Target, a bacterial arsenate reductase: MKATIWHNPKCGTSRNTLAILEAREDIDLTVVEYLKTPPSRDKLAQLYRDAGMSPREGLRLRGTDAAERGLPDAGDDQVLDAMADDPRLIERPLVETEKGVRLCRPKEAVDEIL

Starting design, a 75-residue minibinder: MSLRERFELRLRLLREYYEIFKNSKNEKVRRFLRPVEDALAEPEAPDLSLRESIEVLEFLIGYLRRQLRKRRALQ

Predicted starting complex, target first:
């Protein structure tokens, strides 16, 4: 099974989710440090669509300027544009497998797409 | 034993297992060393409680312990 994780090594939840994925022998895992290699706007839109989430639900509020910029009340396109320009706005970790996409907070959400 | 003491013991044990496996040629083990190295570099992440950090360490240790049993069974 192919899987991709958008990972931040300084985030404990992201590290836990990574460990779950790496422990499985049946997963061909791609690890993307999204702060270094940001996903495109179109990729973000696809990820949230496949997760059944609005982009707003994927906003990282803690430690960012999202609230000051009014992003929690903004439309999907504005939020996606902001995330593409500043990947610190993206809540993590997002995981994509052949079975779907989840924002793995808590880490156990990953089990739904394995 | 307190949660702090449990954490410190688990961290020490993880470090010992890491030393056993850090030069492993098994590709799956080598990939698993990434989250192990991340945990050893910063054992208490800002978004985790101490109890959650212990659970992470125990998961990592459990995987490496199983790999050690497999390695010894092949000898």
């Amino acid at each position: 099974m192919k899987a991709t994780i958008w990972h931040n090594p300084k985030c404990g939840t992201s590290r836990n989710t990574l460990a779950i994925l790496e422990a499985r022998e049946d997963i061909d895992l791609t690890v993307v440090e999204y702060l270094k290699t940001p996903p495109s706007r179109d990729k973000l839109a696809q990820l949230y669509r496949d997760a059944g989430m609005s982009p707003r639900e994927g906003l990282r509020l803690r430690g960012t300027d999202a609230a000051e910029r009014g992003l929690p009340d903004a439309g999907d396109d504005q939020v996606l544009d902001a995330m593409a320009d500043d990947p610190r706005l993206i809540e993590r970790p997002l995981v994509e497998t052949e079975k779907g996409v989840r924002l793995c907070r808590p880490k156990e959400a990953v089990d739904e797409i394995l | 034993m307190s949660l702090r003491e449990r954490f410190e013991l688990r961290l020490r044990l993880l470090r010992e297992y890491y030393e056993i496996f850090k030069n492993s040629k098994n590709e799956k083990v080598r990939r698993f060393l990434r989250p192990v190295e991340d945990a050893l570099a910063e054992p208490e992440a800002p978004d985790l409680s101490l109890r959650e950090s212990i659970e992470v360490l125990e998961f990592l240790i459990g995987y490496l312990r199983r790999q050690l049993r497999k390695r010894r069974a092949l000898q």

The site centred on a target helix that presented G12, T13, R15, N16, L18, A19, I20, E22 and A23. Around it lay the target's loop residues P9, K10, C11, R24, E25 and R105, and its strand residues L29 and V31. The binder met this surface with helix 2, helix 3 and the loop between them. All structures here were computed, and every verdict on binding came from a prediction of interface quality, with nothing measured. Each candidate was built from, and compared with, the best design so far, called the reference. At the outset this was the starting design.

The first candidate carried D47→S in the binder's loop, and the result was a large predicted loss. D47 had rested against target C11 and G12, hydrogen-bonded to the backbone of G12 and T13 and to the T13 side chain, and formed a salt bridge with R105. With serine, the model could not place the binder reliably. A carboxylate suits the exposed backbone amides at the start of a helix, and serine probably lacked both the reach and the charge to stand in for it.

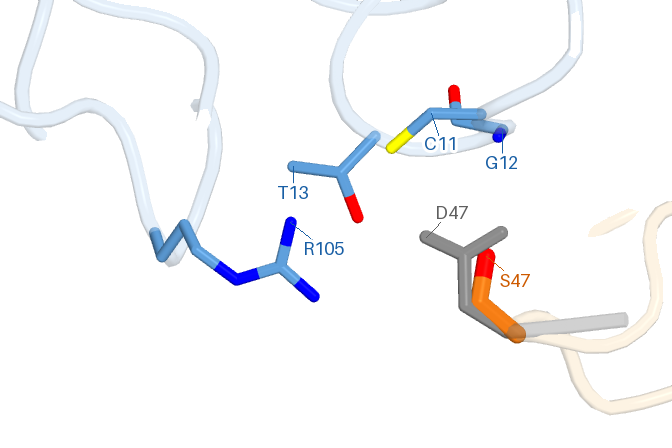
D47→S overlaid on the reference pose, with the old side chain in gray, the new one in orange, and target C11, G12, T13 and R105 in blue. Only one of the repeated predictions is pictured each time, with dashes for its possible hydrogen bonds; some don't hold up in repeat predictions, and the text doesn't count them.

R34→Y, in helix 2, ranked far lower than the reference. The arginine had lain against target L18 and V31, and the tyrosine candidate had no dependable binding position. Since the old contacts were with nonpolar residues, shape may have mattered here: a flexible chain can follow a surface that a rigid ring cannot.

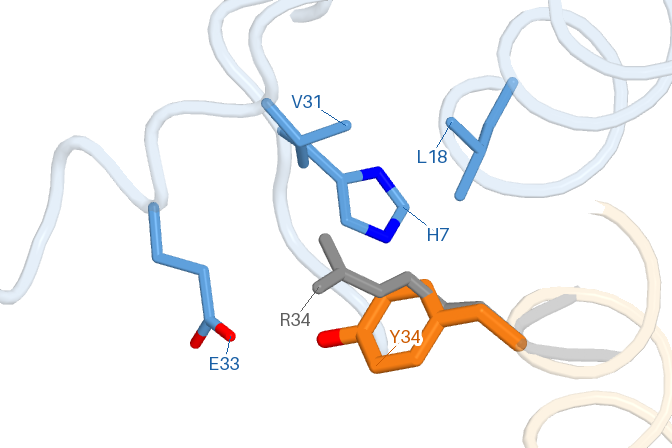
R34→Y overlaid on the reference pose, near target H7, L18, V31 and E33.

With F32→K, also in helix 2, the design was much less likely to bind, by the model. F32 had covered target A19, E22 and A23, and no convincing complex emerged without it. Lysine could in principle have paired with E22, but the small methyl groups of the alanines appeared to need a broad nonpolar partner.

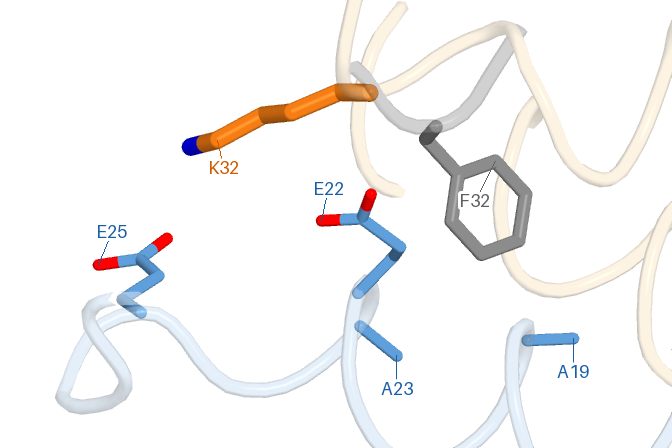
F32→K overlaid on the reference pose, beside target A19, E22, A23 and E25.

The loop mutation D47→L made a far poorer predicted binder. As with serine, the binder's placement became uncertain. Leucine is branched much like aspartate, but its side chain can neither hydrogen-bond to target G12 and T13 nor pair with R105. Together, the two mutations suggested that this spot depended on the carboxylate itself.

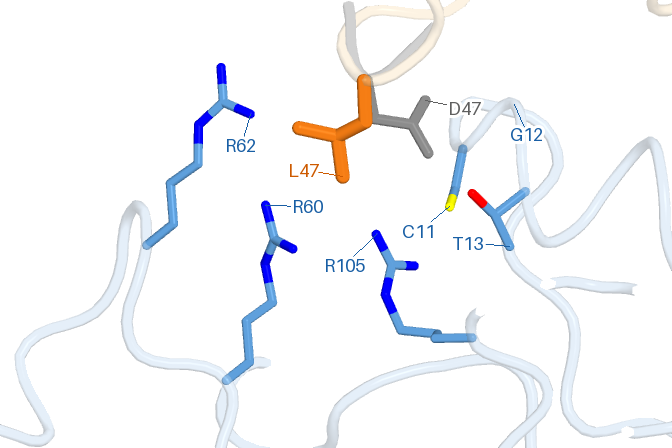
D47→L overlaid on the reference pose, among target C11, G12, T13, R60, R62 and R105.

P35→I, in helix 2, brought a large predicted gain. Proline had touched target L18 and A19, and isoleucine kept both while extending to E22. Elsewhere, binder K28 gained a salt bridge with target E22, and binder R31 came to lie against E22 and hydrogen-bond to the backbone of target L29. Isoleucine offers more nonpolar surface and restores the backbone amide that proline lacks, so better packing and a more regular helix may both have contributed. This candidate became the reference.

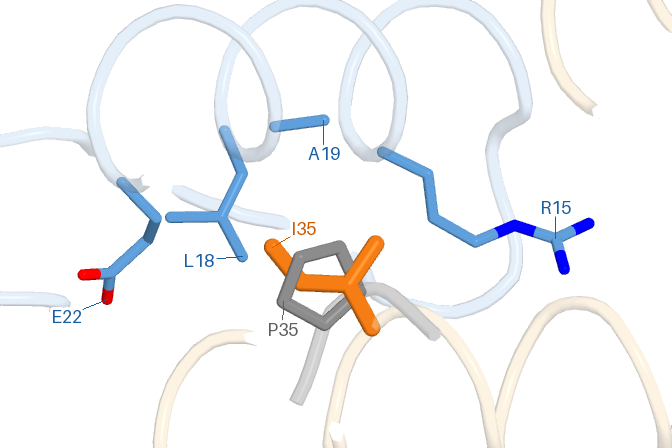
P35→I, with target R15, L18, A19 and E22.

Near the end of helix 3, L74→R left the ranking essentially unchanged. Neither leucine nor arginine held a lasting contact with the target, which probably explained why so different a side chain mattered so little. The mutation was not carried forward.

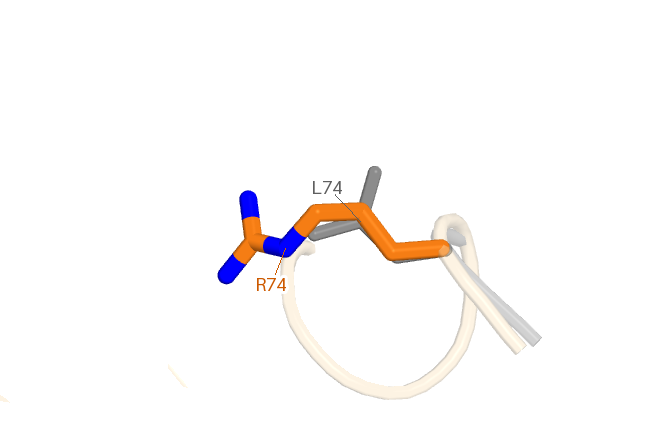
L74→R, with no target residue close enough to be drawn.

The candidate with L48→F in the loop ranked far lower. L48 had sat against target G12, whereas phenylalanine met target R62 instead. Binder F32 also lost target A23, and the backbones of binder D38 and E42 lost their hydrogen bonds to target R15. Glycine lets a neighbour approach the target's backbone closely, and the larger ring may have fitted that space badly enough to shift the binder.

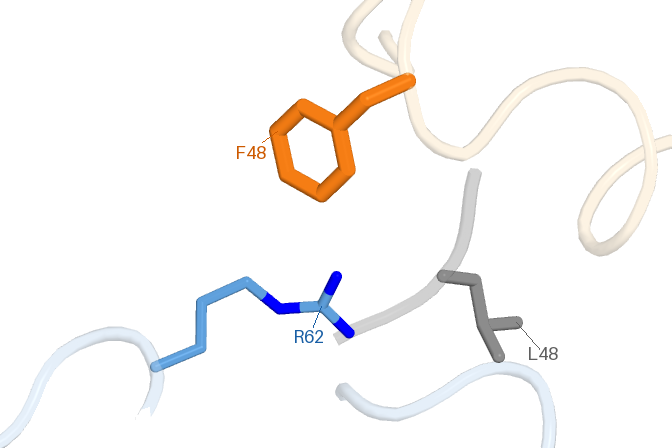
L48→F beside target R62, with the old binder overlaid on the new pose.

I35→G was predicted to be very harmful. Isoleucine had spanned target L18, A19 and E22, and the glycine candidate could not be positioned with confidence. Glycine has no side chain to cover that patch and tends to loosen a helix, either of which could account for the result.

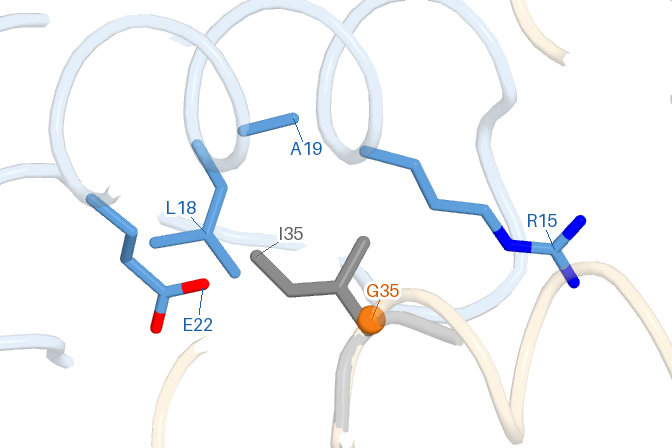
I35→G, with target R15, L18, A19 and E22.

R31→F, in helix 2, gave a large predicted loss. In the reference, R31 lay along target E22, formed a salt bridge with it and hydrogen-bonded to the backbone of target L29. Phenylalanine kept only the packing against E22, and the backbone bond from binder D38 to target R15 disappeared too. Bulk alone seemed insufficient where the target offered an acid and a backbone carbonyl, both natural partners for arginine.

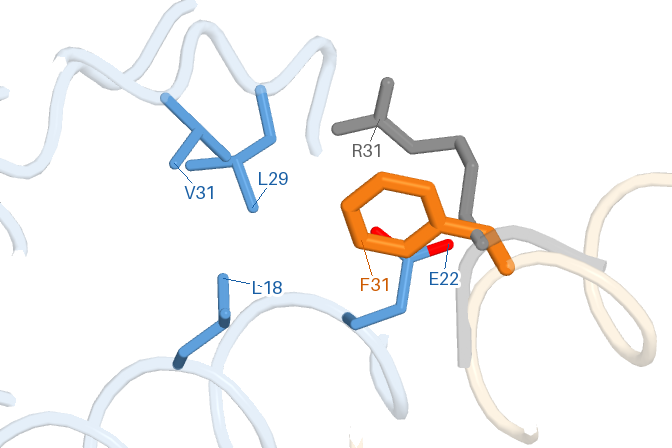
R31→F, near target L18, E22, L29 and V31.

The F32→E candidate was a much poorer predicted binder. It gave up the ring that had lain over target A19, E22 and A23, and the model found no trustworthy arrangement for it. Repulsion from target E22 may have played a part. However, lysine had also fared badly here, so the loss of nonpolar cover was the simpler explanation.

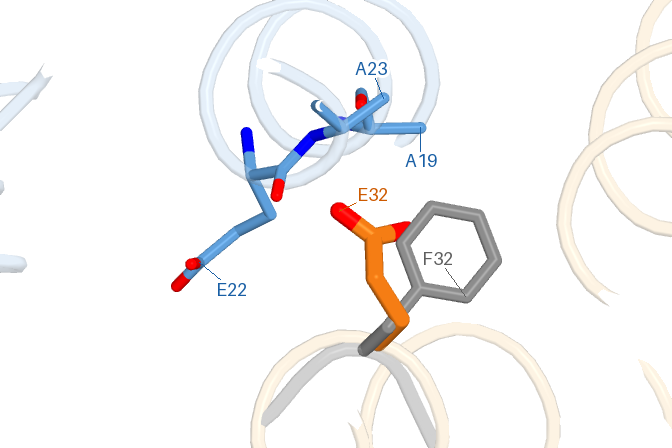
F32→E overlaid on the reference pose, beside target A19, E22 and A23.

In helix 2, D38→T was predicted to be harmless, though no improvement. D38 had hydrogen-bonded to target R15 through its backbone, and threonine leaned against R15 in place of that bond. The exchange looked roughly even and suggested that a negative charge was not essential here. The reference kept D38.

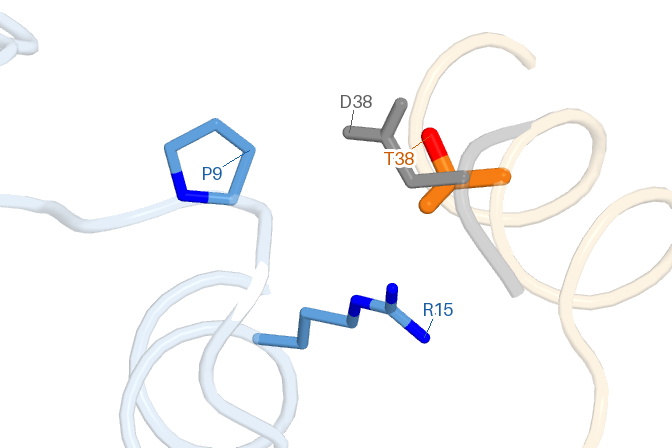
D38→T, with target P9 and R15.

I35→W made binding far less likely, by the model. Where isoleucine had contacted target L18, A19 and E22, tryptophan lay against H7, P9, L18, V31 and E33 and hydrogen-bonded to E33. These contacts belonged to a different placement of the binder, so they were not additions to the old interface. The indole was probably too large for the original fit. Taken with proline and glycine, it pointed to a preference for a medium-sized nonpolar side chain.

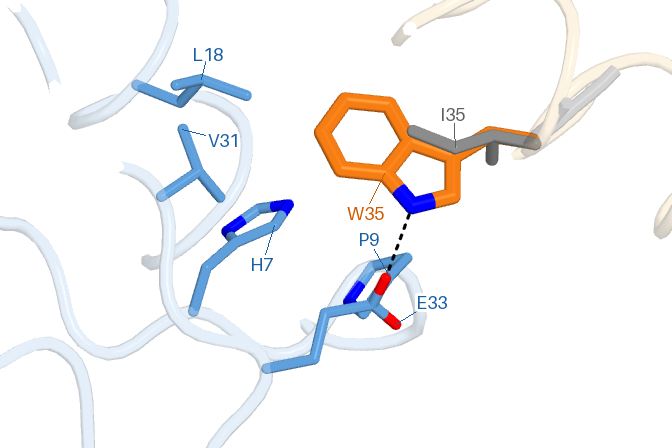
I35→W among target H7, P9, L18, V31 and E33, with the old binder overlaid on the new pose.

With Y63→R in helix 3, the design ranked far below the reference. Tyrosine had rested on target A23, and the arginine candidate yielded no reliable complex. An aromatic face plausibly suited the alanine better than a charged group did, although that small contact did not fully explain the size of the drop.

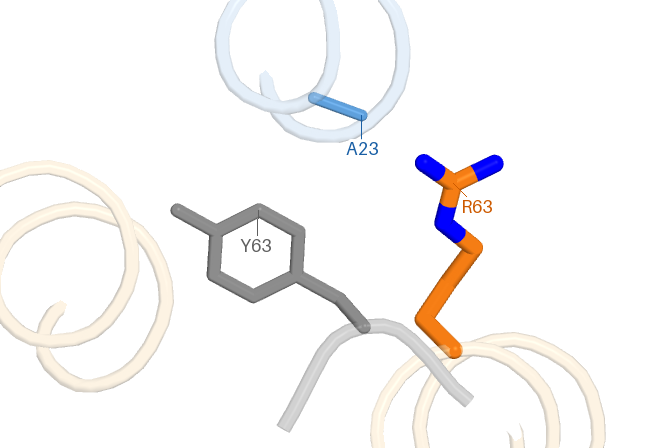
Y63→R overlaid on the reference pose, next to target A23.

F59→Q, a turn earlier in the same helix, was predicted to be harmful. F59 had covered the nonpolar patch of target A19, I20 and A23. Glutamine exchanged that packing for a hydrogen bond to the backbone of target N16, and binder F32 lost contact with A23. The new polar bond apparently did not make up for the uncovered surface.

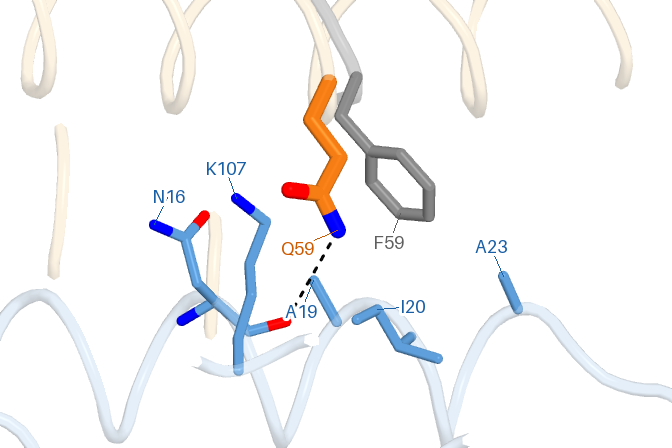
F59→Q, with target N16, A19, I20, A23 and K107.

A39→V, in helix 2, made a better predicted binder. Alanine and valine each only grazed target R15 in this comparison, so the contacts did not explain the difference. The extra methyl groups may have filled a little space beside the arginine or within the binder. V39 joined I35 in the new reference.

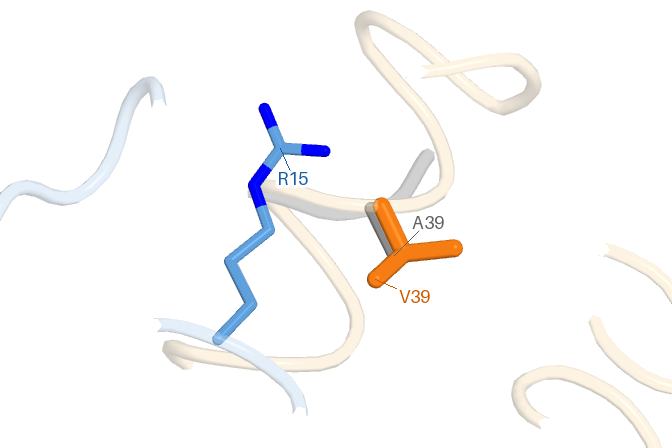
A39→V, next to target R15.

The loop mutation E42→V produced no clear predicted gain or loss. E42 had held target R15 through both a backbone hydrogen bond and a salt bridge. Valine kept only the backbone bond, which suggested that the salt bridge added little, as is common for charge pairs exposed to water. The reference stayed as it was.

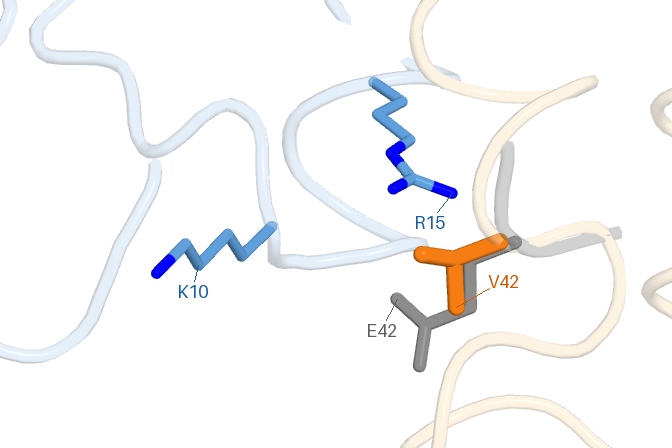
E42→V, with target K10 and R15.

V56→H, in helix 3, was predicted to be helpful. Valine had simply touched target N16, while histidine lay against both R15 and N16 and hydrogen-bonded to N16. A longer side chain with polar ring nitrogens seemed a better match for this polar stretch of the target helix, even though binder F32 lost its contact with target A23. This candidate became the reference, carrying I35, V39 and H56.

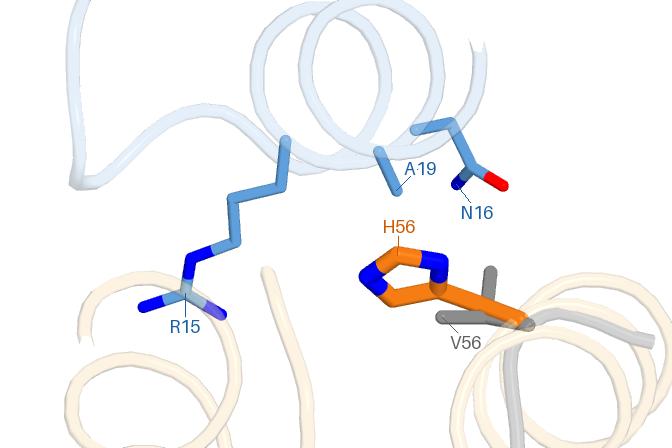
V56→H, beside target R15, N16 and A19.

The E42→Y candidate ranked about level with the reference. Tyrosine made the same backbone hydrogen bond to target R15 that glutamate had. This agreed with the valine result and implied that the position worked mainly through its main chain. E42 was retained.

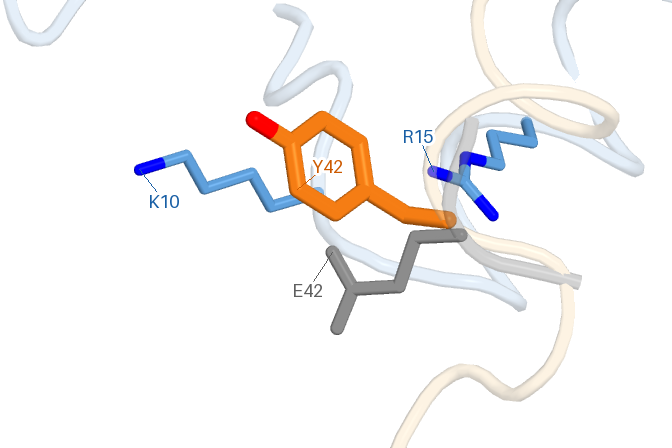
E42→Y, with target K10 and R15.

D38→M resulted in a predicted loss. The backbone hydrogen bond to target R15 gave way to packing against target P9 and R15, and binder F32 regained target A23. Threonine had given up the same bond without penalty in an earlier reference, so neither that bond nor the lost charge was a sufficient explanation. The longer methionine may have been harder to accommodate, but the contacts left the cause open. The mutation was not kept.

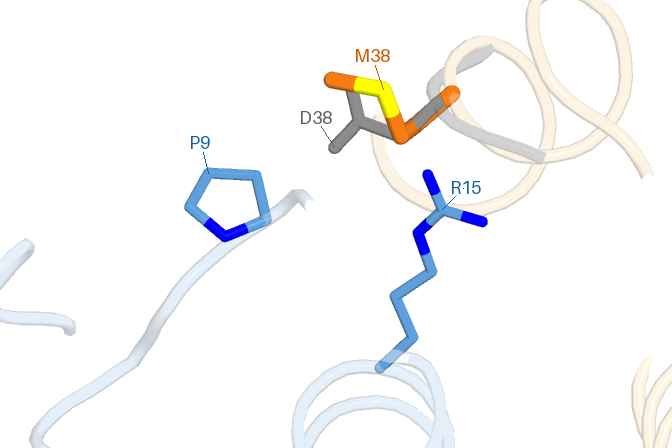
D38→M, with target P9 and R15.

The best design of the series combined P35→I, A39→V and V56→H. It ranked far higher than the starting design, and its interface was predicted with confidence.

Final design: MSLRERFELRLRLLREYYEIFKNSKNEKVRRFLRIVEDVLAEPEAPDLSLRESIEHLEFLIGYLRRQLRKRRALQ

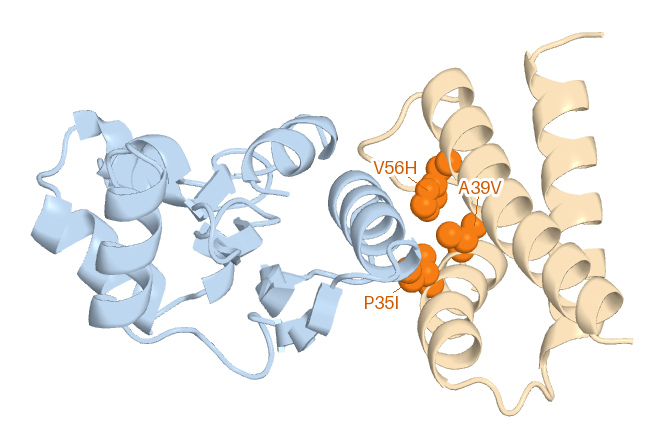
The whole final complex, with the target in pale blue, the binder in pale orange, and the side chains of binder I35, V39 and H56 as orange spheres.

Overall, the predictions favored nonpolar cover over the target helix, with polar anchors at either end. The cover came from binder I35 on target L18, A19 and E22, and from the binder's aromatic F32, F59 and Y63 around target A19, I20 and A23. At the start of that helix, the favored anchor was the carboxylate of binder D47 against target G12, T13 and R105, with binder L48 beside it. At the other end it was binder R31, reaching target E22 and the L29 backbone. Binder K28 and K70 also contacted the target near E25, but neither was varied. Along target R15 and N16, the predictions preferred a hydrogen-bonding histidine to valine at binder position 56, and valine to alanine at 39.

The predictions disfavored charged or polar replacements for the binder's rings at 32, 59 and 63, removal of the carboxylate at 47, proline or glycine at 35, and methionine at 38. Aromatic rings were no general remedy, since they brought large predicted losses at 31, 35 and 48, and at 34, which was varied only in the starting design. There was room for change at binder position 42, which bonded through its backbone, at 74, which lay off the interface, and to a limited extent at 38, which accepted threonine.